A binder for this site on a bacterial plasmid stability protein faces a mixed chemical problem: the largely helical surface sets greasy side chains beside charged and polar ones, which are costly to bury without partners.

The target sequence is: MKYLLDTNVISEIRKRNSNPRVLSYMRNIPIEDLFLSVVCIGEIAKGIEKLPLGKKKEELAYWLDSAVPEQFADCILPLDSECMQEWGRMCAKSKRTLPVLDSLIAATALVHRLILLTRNISDFEDIPGLSCISPWNGKH

The starting nanobody is: QLQLVESGGGLVQAGGSLRLSCTASGSTLSMGWFRQGPGKEREFVAYISRSGGRTYYADSVKGRFTISRDNAKNTLYLQMNSLKSEDTAVYYCAAYDSSIIFEEVWGKGTRVTVSS

Structure prediction before any mutation:
């Protein structure tokens, strides 16, 4: 089973006092089965940029610049033409206006046949063909 | 299971030098040095990427400390020059495990005492 991480999952497991259930769930998955989207990289970078200058911002910038690409290597997925075509089809078929970033992440998961790991599975439940799991509610 | 063992700590005069080593039981991703002085929180000292191509230093040690690694020996180094009394601390080696997402592994530490 291969998984795409939503931003809220990777942000949670980075914390010093992370939710133990989420940590246990994630650490039972081989790292080679975990993928990120460049959308998540962008969301994290934006959040770091908003932080005041100081030790925390420096540590997070280091983590994003070094630890993340070292862990995920070739598993950081781009928004290529195939992904964007799926995004377009998905948005056209939807009964509602999908939030852009969430729908880009969902399209990435669909193209690569990945299970989306997210805290908020309700945000994605109306996207056909998308499998979602919340590590907050998952079994060990 | 990844294990880290620090060595090279000791007593040194202010202005002196000391080289710390940390040997890992297997291959690692990025590695770093942290320290905890008496009555203080543990603080970041220096970090080095898996390849050794990227390094970062806390402002308090820039220009005085040099981090390096030898991946053939699974060993991390910290060359500490121009030591000051405020560098007195237990120094810890840390590394990211290569197989478990964001699992940091820590050594037991090595004590550095800088006397005036």
């Amino acid at each position: 089973m291969k998984y795409l991480l939503d931003t809220n999952v990777i942000s949670e497991i980075r914390k010093r006092n992370s939710n133990p259930r989420v940590l246990s769930y994630m650490r039972n998955i081989p790292i080679e089965d975990l993928f990120l989207s460049v959308v998540c990289i962008g969301e994290i970078a934006k959040g770091i940029e908003k932080l005041p200058l100081g030790k925390k911002k420096e540590e997070l910038a280091y983590w994003l610049d070094s630890a993340v690409p070292e862990q995920f290597a070739d598993c950081i997925l781009p928004l290529d033409s195939e992904c964007m075509q799926e995004w377009g089809r998905m948005c056209a078929k939807s009964k509602r206006t999908l939030p852009v970033l969430d729908s880009l992440i969902a399209a990435t998961a669909l193209v690569h046949r990945l299970i989306l790991l997210t805290r908020n599975i309700s945000d994605f439940e109306d996207i056909p063909g998308l499998s979602c799991i919340s590590p907050w509610n998952g079994k060990h | 299971q990844l294990q880290l063992v620090e060595s090279g700590g000791g007593l040194v005069q202010a202005g002196g030098s000391l080289r710390l080593s940390c040997t890992a039981s297997g291959s690692t991703l990025s590695m770093g040095w942290f320290r905890q002085g008496p009555g203080k929180e543990r603080e970041f000292v220096a970090y080095i990427s898996r390849s050794g191509g990227r390094t970062y230093y806390a402002d308090s040690v820039k220009g005085r400390f040099t981090i390096s690694r030898d991946n053939a020996k699974n060993t991390l180094y910290l060359q500490m020059n121009s030591l000051k009394s405020e560098d007195t601390a237990v120094y810890y080696c840390a590394a990211y495990d290569s197989s478990i997402i964001f699992e940091e592994v820590w050594g037991k530490g090595t004590r550095v005492t800088v006397s005036s």

All structures and binding outcomes here are predicted by computation, not measured. Numbering runs sequentially along each chain, without an antibody scheme. Mutations are always in the binder, and each variant is built from and compared with the current lead.

Problem. Ser49 grazes target Glu70. Should I prioritize Ser49→Thr when choosing which binders to make?

Solution. Yes; predicted binding rises, and this variant becomes the current lead. Thr49 only brushes target Ser66 and Glu70, so the contacts hardly explain the gain.

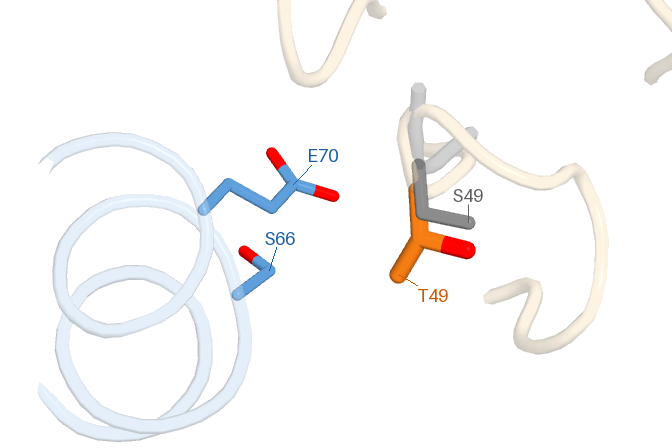
Ser49→Thr, with the old side chain gray, the new one orange, and target Ser66 and Glu70 blue. Only one of the repeated predictions is pictured each time, with dashes for its possible hydrogen bonds; the text follows the consensus of the predictions, so the two can differ.

Problem. Ile100 rests against target Arg27 and makes a backbone hydrogen bond to target Gln71. Is Ile100→Thr an upgrade or a downgrade?

Solution. A predicted downgrade. Threonine keeps the hydrogen bond but loses the packing, probably because it is too small and polar to cover arginine's hydrocarbon stem.

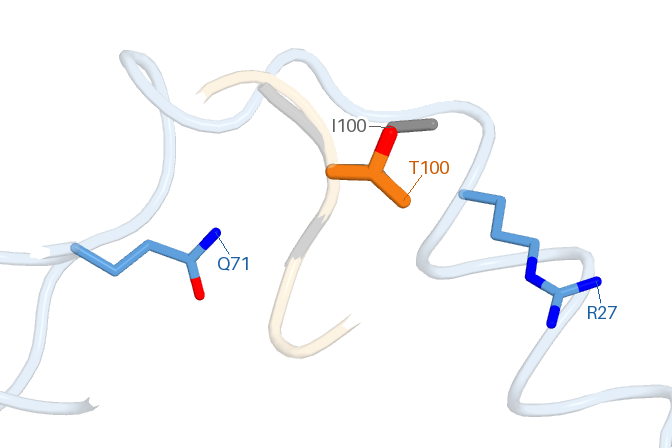
Ile100→Thr beside target Arg27 and Gln71.

Problem. Phe102 nestles among target Ile13, Trp63, Val68 and Phe72, with a backbone hydrogen bond to Gln71. Is Phe102→Leu likely to make the binder stickier?

Solution. No, predicted binding is about unchanged, and the current lead stays. Leucine trades target Ile13 for Ile10 and keeps the other contacts, suggesting that this hydrophobic patch does not require an aromatic ring.

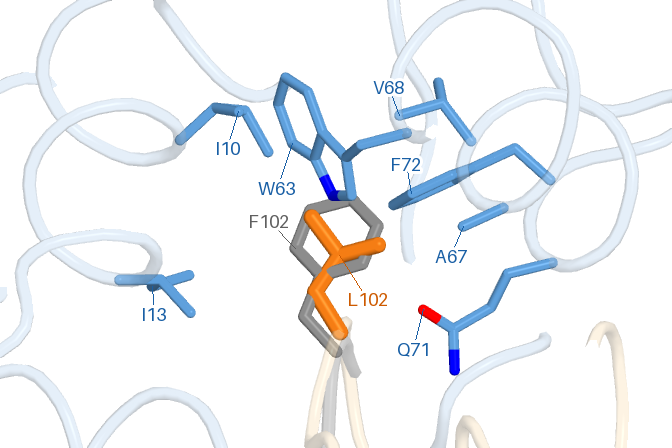
Phe102→Leu among target Ile10, Ile13, Trp63, Val68 and Phe72.

Problem. Consider Ser30→Tyr, Arg50→Asn and Ser98→Phe. Ser30 and the Arg50 backbone hydrogen-bond to target Glu70, while Ser98 skims target Ile31 and Gln71. Does the combination raise, lower or preserve predicted binding?

Solution. It lowers predicted binding sharply, and no reliable complex emerges. Rings replacing small serines may crowd the interface, but no single mutation can be blamed.

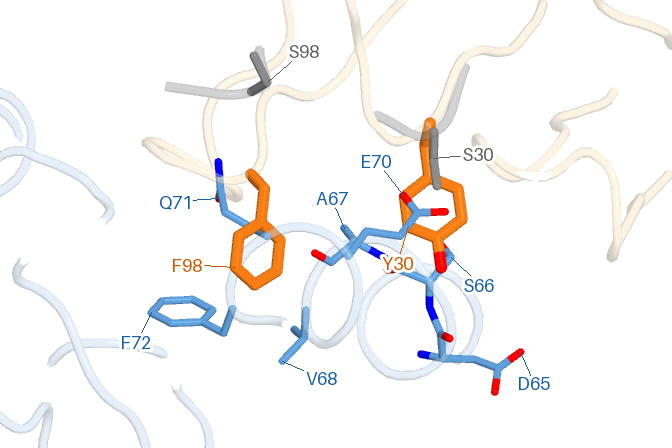
Ser30→Tyr and Ser98→Phe, overlaid on the earlier pose, near target Glu70 and Gln71.

Problem. Tyr56 lies against target Tyr62 and hydrogen-bonds to target Asp65. Should I prioritize Tyr56→Trp?

Solution. Yes; computed binding rises greatly, making this the current lead. Trp56 gives up the hydrogen bond but spreads across target Tyr62, Asp65 and Ser66. Broader coverage of the helix probably outweighs a bond that water can replace.

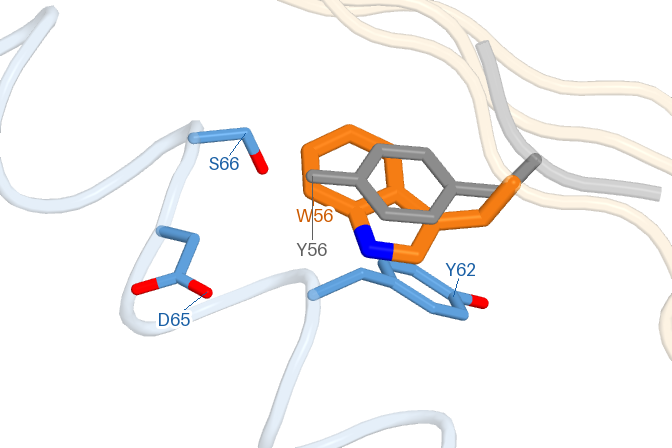
Tyr56→Trp beside target Tyr62, Asp65 and Ser66.

Problem. Tyr47 contacts target Tyr62, Ile101 sits among target Ile13, Met26, Ile31, Leu34 and Phe72, and Glu103 forms a salt bridge with target Arg27. Is combining Tyr47→His, Ile101→Gln and Glu103→Gln an upgrade or a downgrade?

Solution. A large predicted downgrade, with the binder's placement left uncertain. A polar amide in the greasy pocket around binder position 101 is a plausible cause, though the other mutations may contribute.

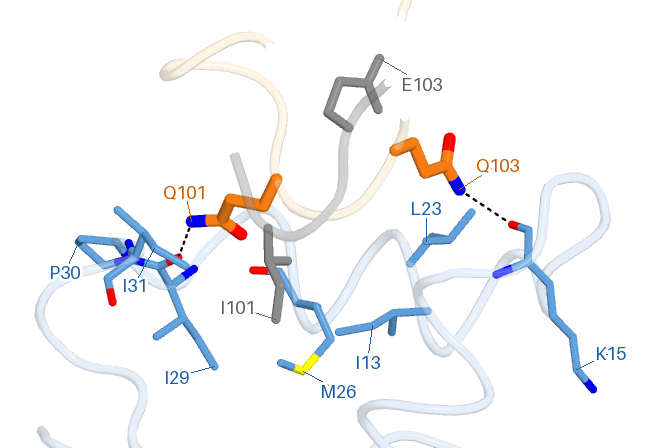
Ile101→Gln and Glu103→Gln with target Ile13, Met26 and Ile31.

Problem. Ser30 and Arg50 hold target Glu70, and Phe102 occupies the hydrophobic patch. Are Ser30→Arg, Arg50→Asn and Phe102→Ile together likely to make the binder stickier?

Solution. No, it is predicted to be far less sticky, and it finds no convincing orientation. The bonds to target Glu70 may be disrupted, or isoleucine's branching may fit poorly where leucine is tolerated.

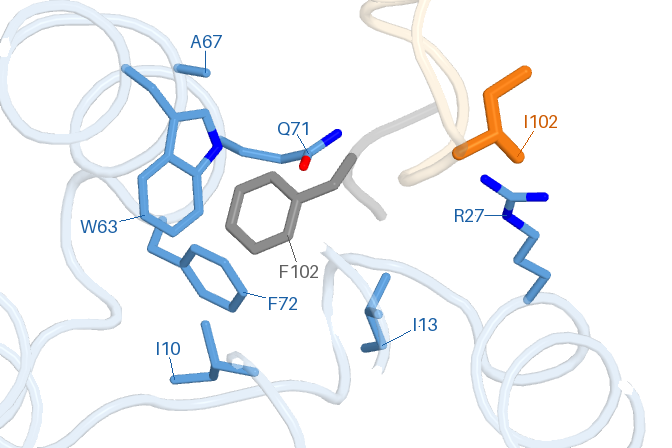
Phe102→Ile, overlaid on the earlier pose, among target Ile13, Trp63 and Phe72.

Problem. Consider Ser30→Tyr, Arg50→Gln and Ser99→Arg. The first two replace partners of target Glu70, while Ser99 lightly touches target Ile31. Is modelled binding raised, lowered or preserved?

Solution. Modelled binding is much lower, with no trustworthy structure to inspect. Every variant that enlarges Ser30 while replacing Arg50 fares this way, which casts suspicion on that pair without separating them.

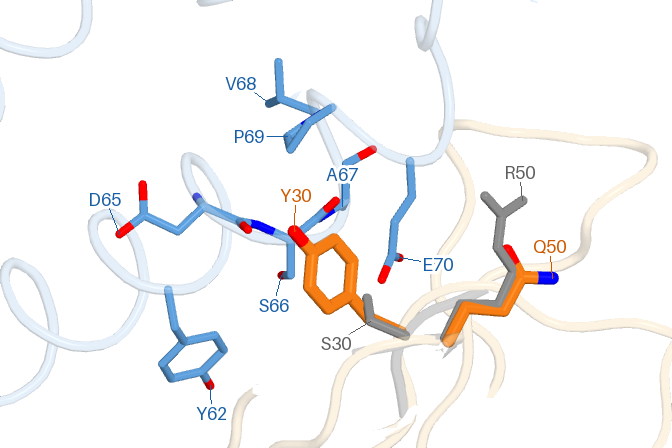
Ser30→Tyr and Arg50→Gln, overlaid on the earlier pose, near target Ser66 and Glu70.

Problem. Ser98 skims target Ile31 and Gln71, Phe102 sits in the hydrophobic patch, and Glu103 pairs with target Arg27. Should I prioritize Ser98→Thr with Phe102→Leu and Glu103→Thr?

Solution. Yes; predicted binding rises, and all three enter the current lead. Thr98 keeps the same light contacts, Leu102 meets target Ile10, Ala67, Val68 and Phe72, and Thr103 gives up the salt bridge. Binder Tyr96 gains a hydrogen bond to target Trp63, so the loop may settle more favorably, though no one mutation earns the credit.

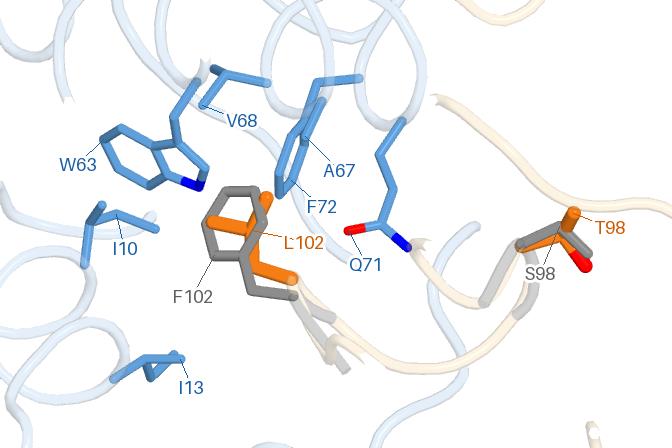
Phe102→Leu and Ser98→Thr with target Ile10, Trp63, Val68 and Phe72.

Problem. Tyr47 leans on target Tyr62. Is Tyr47→Leu an upgrade or a downgrade?

Solution. A computed downgrade. Leucine scarcely reaches target Tyr62 and Ser66. Binder Arg50 also loses its packing against target Glu70, and binder Tyr96 its bond to target Trp63, suggesting that the ring steadies the wider interface.

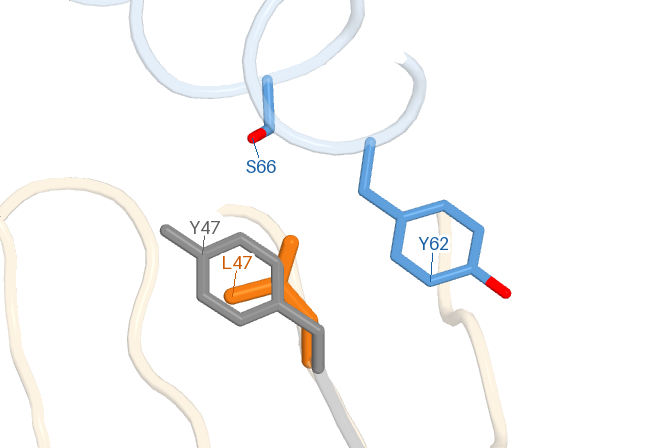
Tyr47→Leu beside target Tyr62 and Ser66.

Problem. Leu29 contacts target Glu70 and Gln71, Tyr96 engages target Trp63 and Ala67, and Ile101 fills its pocket. Are Leu29→Ser, Tyr96→Leu and Ile101→His together likely to make the binder stickier?

Solution. No, it is expected to be much less sticky, and its position is unresolved. Lost nonpolar surface, a missing hydroxyl and a polar ring in a greasy pocket could each contribute.

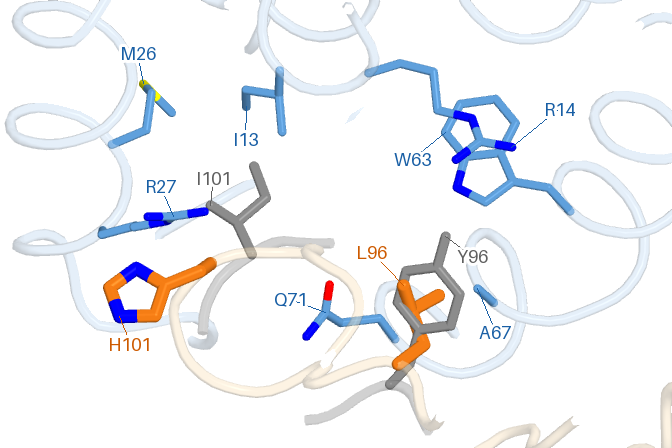
Ile101→His and Tyr96→Leu, overlaid on the earlier pose, with target Ile13, Met26, Trp63 and Ala67.

Problem. Consider Leu29→Tyr, Ser99→Arg and Ile101→Leu. Leu29 lies against target Glu70 and Gln71, Ser99 grazes target Ile31 and Gln71, and Ile101's pocket includes target Ile31. Does predicted binding rise, fall or hold?

Solution. Predicted binding falls steeply. Tyr29 keeps the same partners, but Leu101 loses target Ile31, which Arg99 merely brushes. Binder Tyr96 and Asp97 lose their hydrogen bonds and Arg50 its packing, although Leu102 gains packing against target Gln71. The mutations may jointly displace the loop.

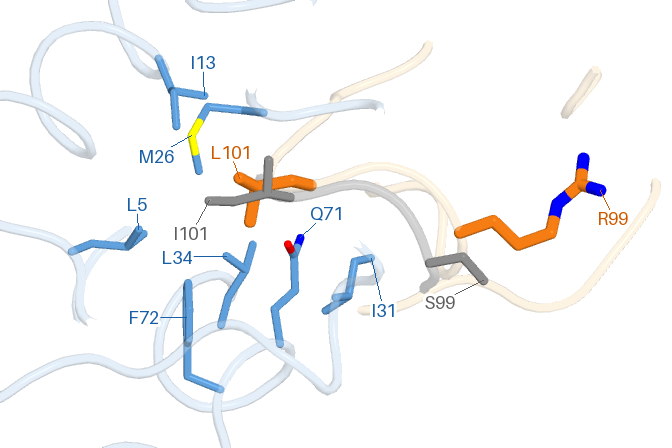
Ile101→Leu and Ser99→Arg with target Met26, Ile31, Leu34 and Gln71.

Problem. Trp56 covers target Tyr62, Asp65 and Ser66. Should I prioritize Trp56→Asn?

Solution. No; computed binding drops greatly. Asparagine retains only target Tyr62, and the binder's Arg50 packing and Tyr96 hydrogen bond disappear. New contacts from binder Phe34 and Tyr47 to target Glu59 and Ser66, respectively, do not compensate. Broad surface again seems to matter here.

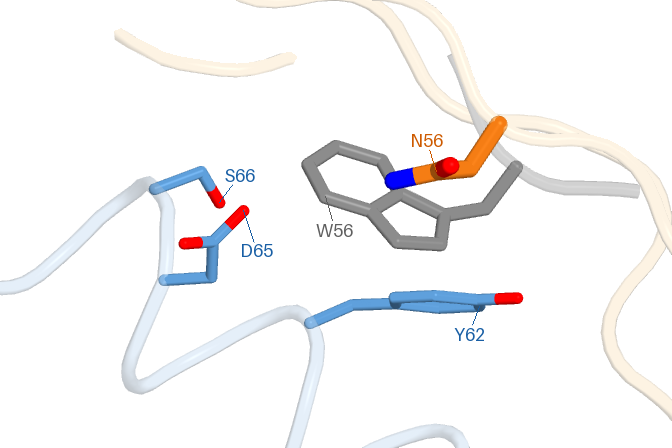
Trp56→Asn beside target Tyr62, Asp65 and Ser66.

Problem. Leu102 sits against target Ile10, Ala67, Val68 and Phe72. Is Leu102→Asp an upgrade or a downgrade?

Solution. A severe predicted downgrade, leaving no dependable model of the complex. Burying a charge probably costs too much in a patch that accepts both leucine and phenylalanine.

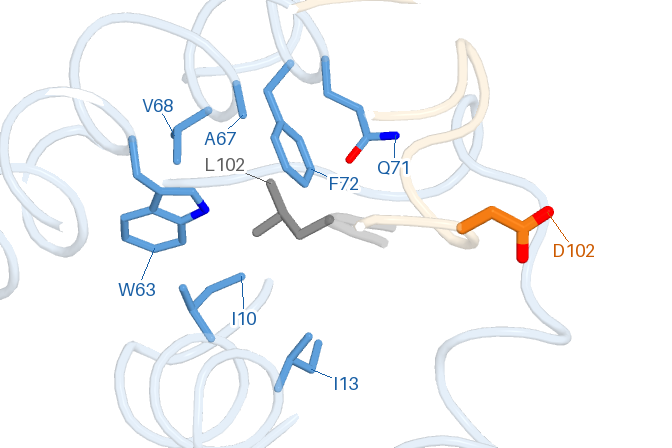
Leu102→Asp, overlaid on the earlier pose, among target Ile10, Ala67, Val68 and Phe72.

Problem. Thr49 brushes target Ser66 and Glu70. Is Thr49→Asn likely to make the binder stickier?

Solution. No, it is predicted to be less sticky. Asparagine makes the same faint contacts, which leaves the difference unexplained.

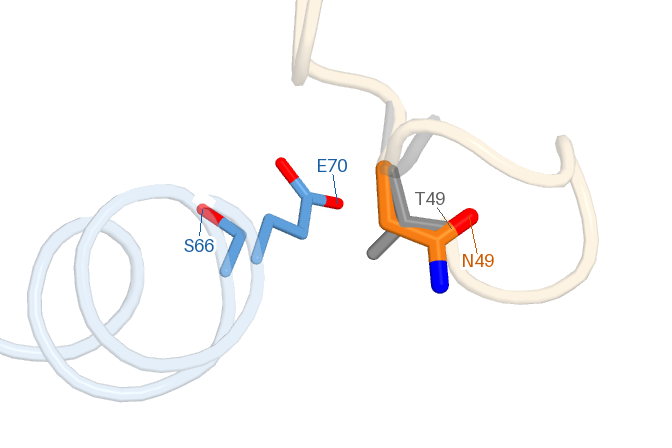
Thr49→Asn beside target Ser66 and Glu70.

Problem. Consider Ser30→Ala, Thr49→Ser and Ile101→Leu. Ser30 bonds to target Glu70 through both backbone and side chain, Thr49 grazes target Ser66 and Glu70, and Ile101 occupies its pocket. Is predicted binding raised, lowered or preserved?

Solution. Predicted binding is lowered. Ser49 and Leu101 keep the same partners, but Ala30 retains only the backbone bond, and binder Tyr96 loses its bond to target Trp63. The missing hydroxyl may matter, as may undoing the earlier gain at position 49.

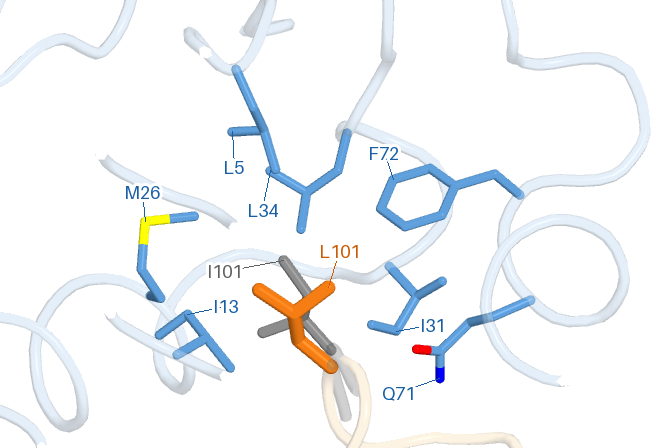
Ile101→Leu among target Ile13, Met26, Ile31, Leu34 and Phe72.

Problem. Arg54 forms a salt bridge with target Asp65, Tyr96 engages target Trp63 and Ala67, and Thr103 just reaches target Arg27. Should I prioritize Arg54→His with Tyr96→Ile and Thr103→Tyr?

Solution. No; modelled binding falls sharply, and the binder cannot be placed reliably. Removing both a salt bridge and a hydrogen-bonding ring is a plausible cause, though added bulk at position 103 may also count.

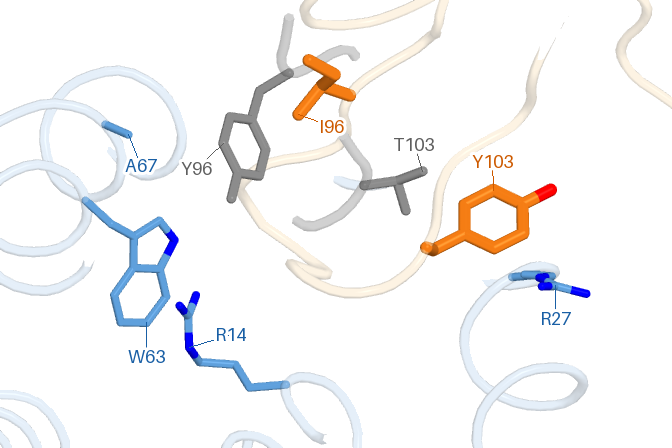
Tyr96→Ile and Thr103→Tyr with target Arg27, Trp63 and Ala67.

The best design overall carries Ser49→Thr, Tyr56→Trp, Ser98→Thr, Phe102→Leu and Glu103→Thr. It ranks far above the start in predicted binding, with a confidently modelled interface.

Its sequence is: QLQLVESGGGLVQAGGSLRLSCTASGSTLSMGWFRQGPGKEREFVAYITRSGGRTWYADSVKGRFTISRDNAKNTLYLQMNSLKSEDTAVYYCAAYDTSIILTEVWGKGTRVTVSS

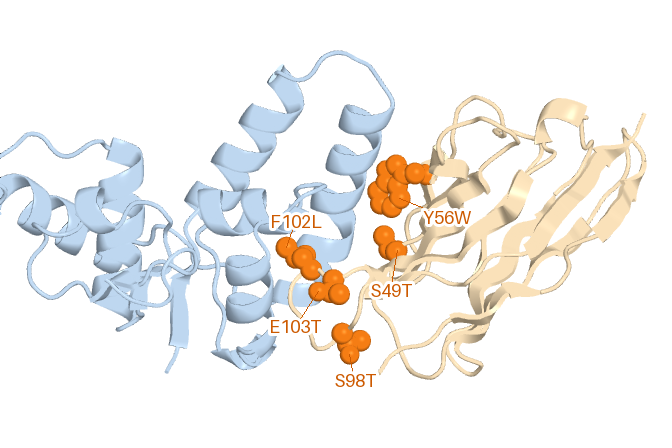
The whole complex, with the target pale blue, the binder pale orange and side chains that differ from the start as orange spheres.

The predictions favor hydrophobic binder residues on the target's greasy surface: isoleucine at 100 and 101, and leucine or phenylalanine at 102. Along the target helix bearing Tyr62 and Trp63, they favor aromatic binder residues, especially Trp56, with Tyr47 and, less certainly, Tyr96. Threonine is preferred at 49 for reasons the contacts leave open.

Polar contacts complete the modelled interface. Binder Ser30 and Arg50 hold target Glu70, the backbones of binder residues 97, 100 and 102 bond to target Gln71, and binder Arg54 and Glu43 pair with target Asp65 and Lys55, respectively. The salt bridge from binder position 103 appears dispensable.

The predictions argue against a charge at binder position 102 and smaller side chains at 47, 56 or 100. On the evidence of combined mutations only, they also disfavor polar residues at 101 and bulk at 30 coupled with the loss of Arg50.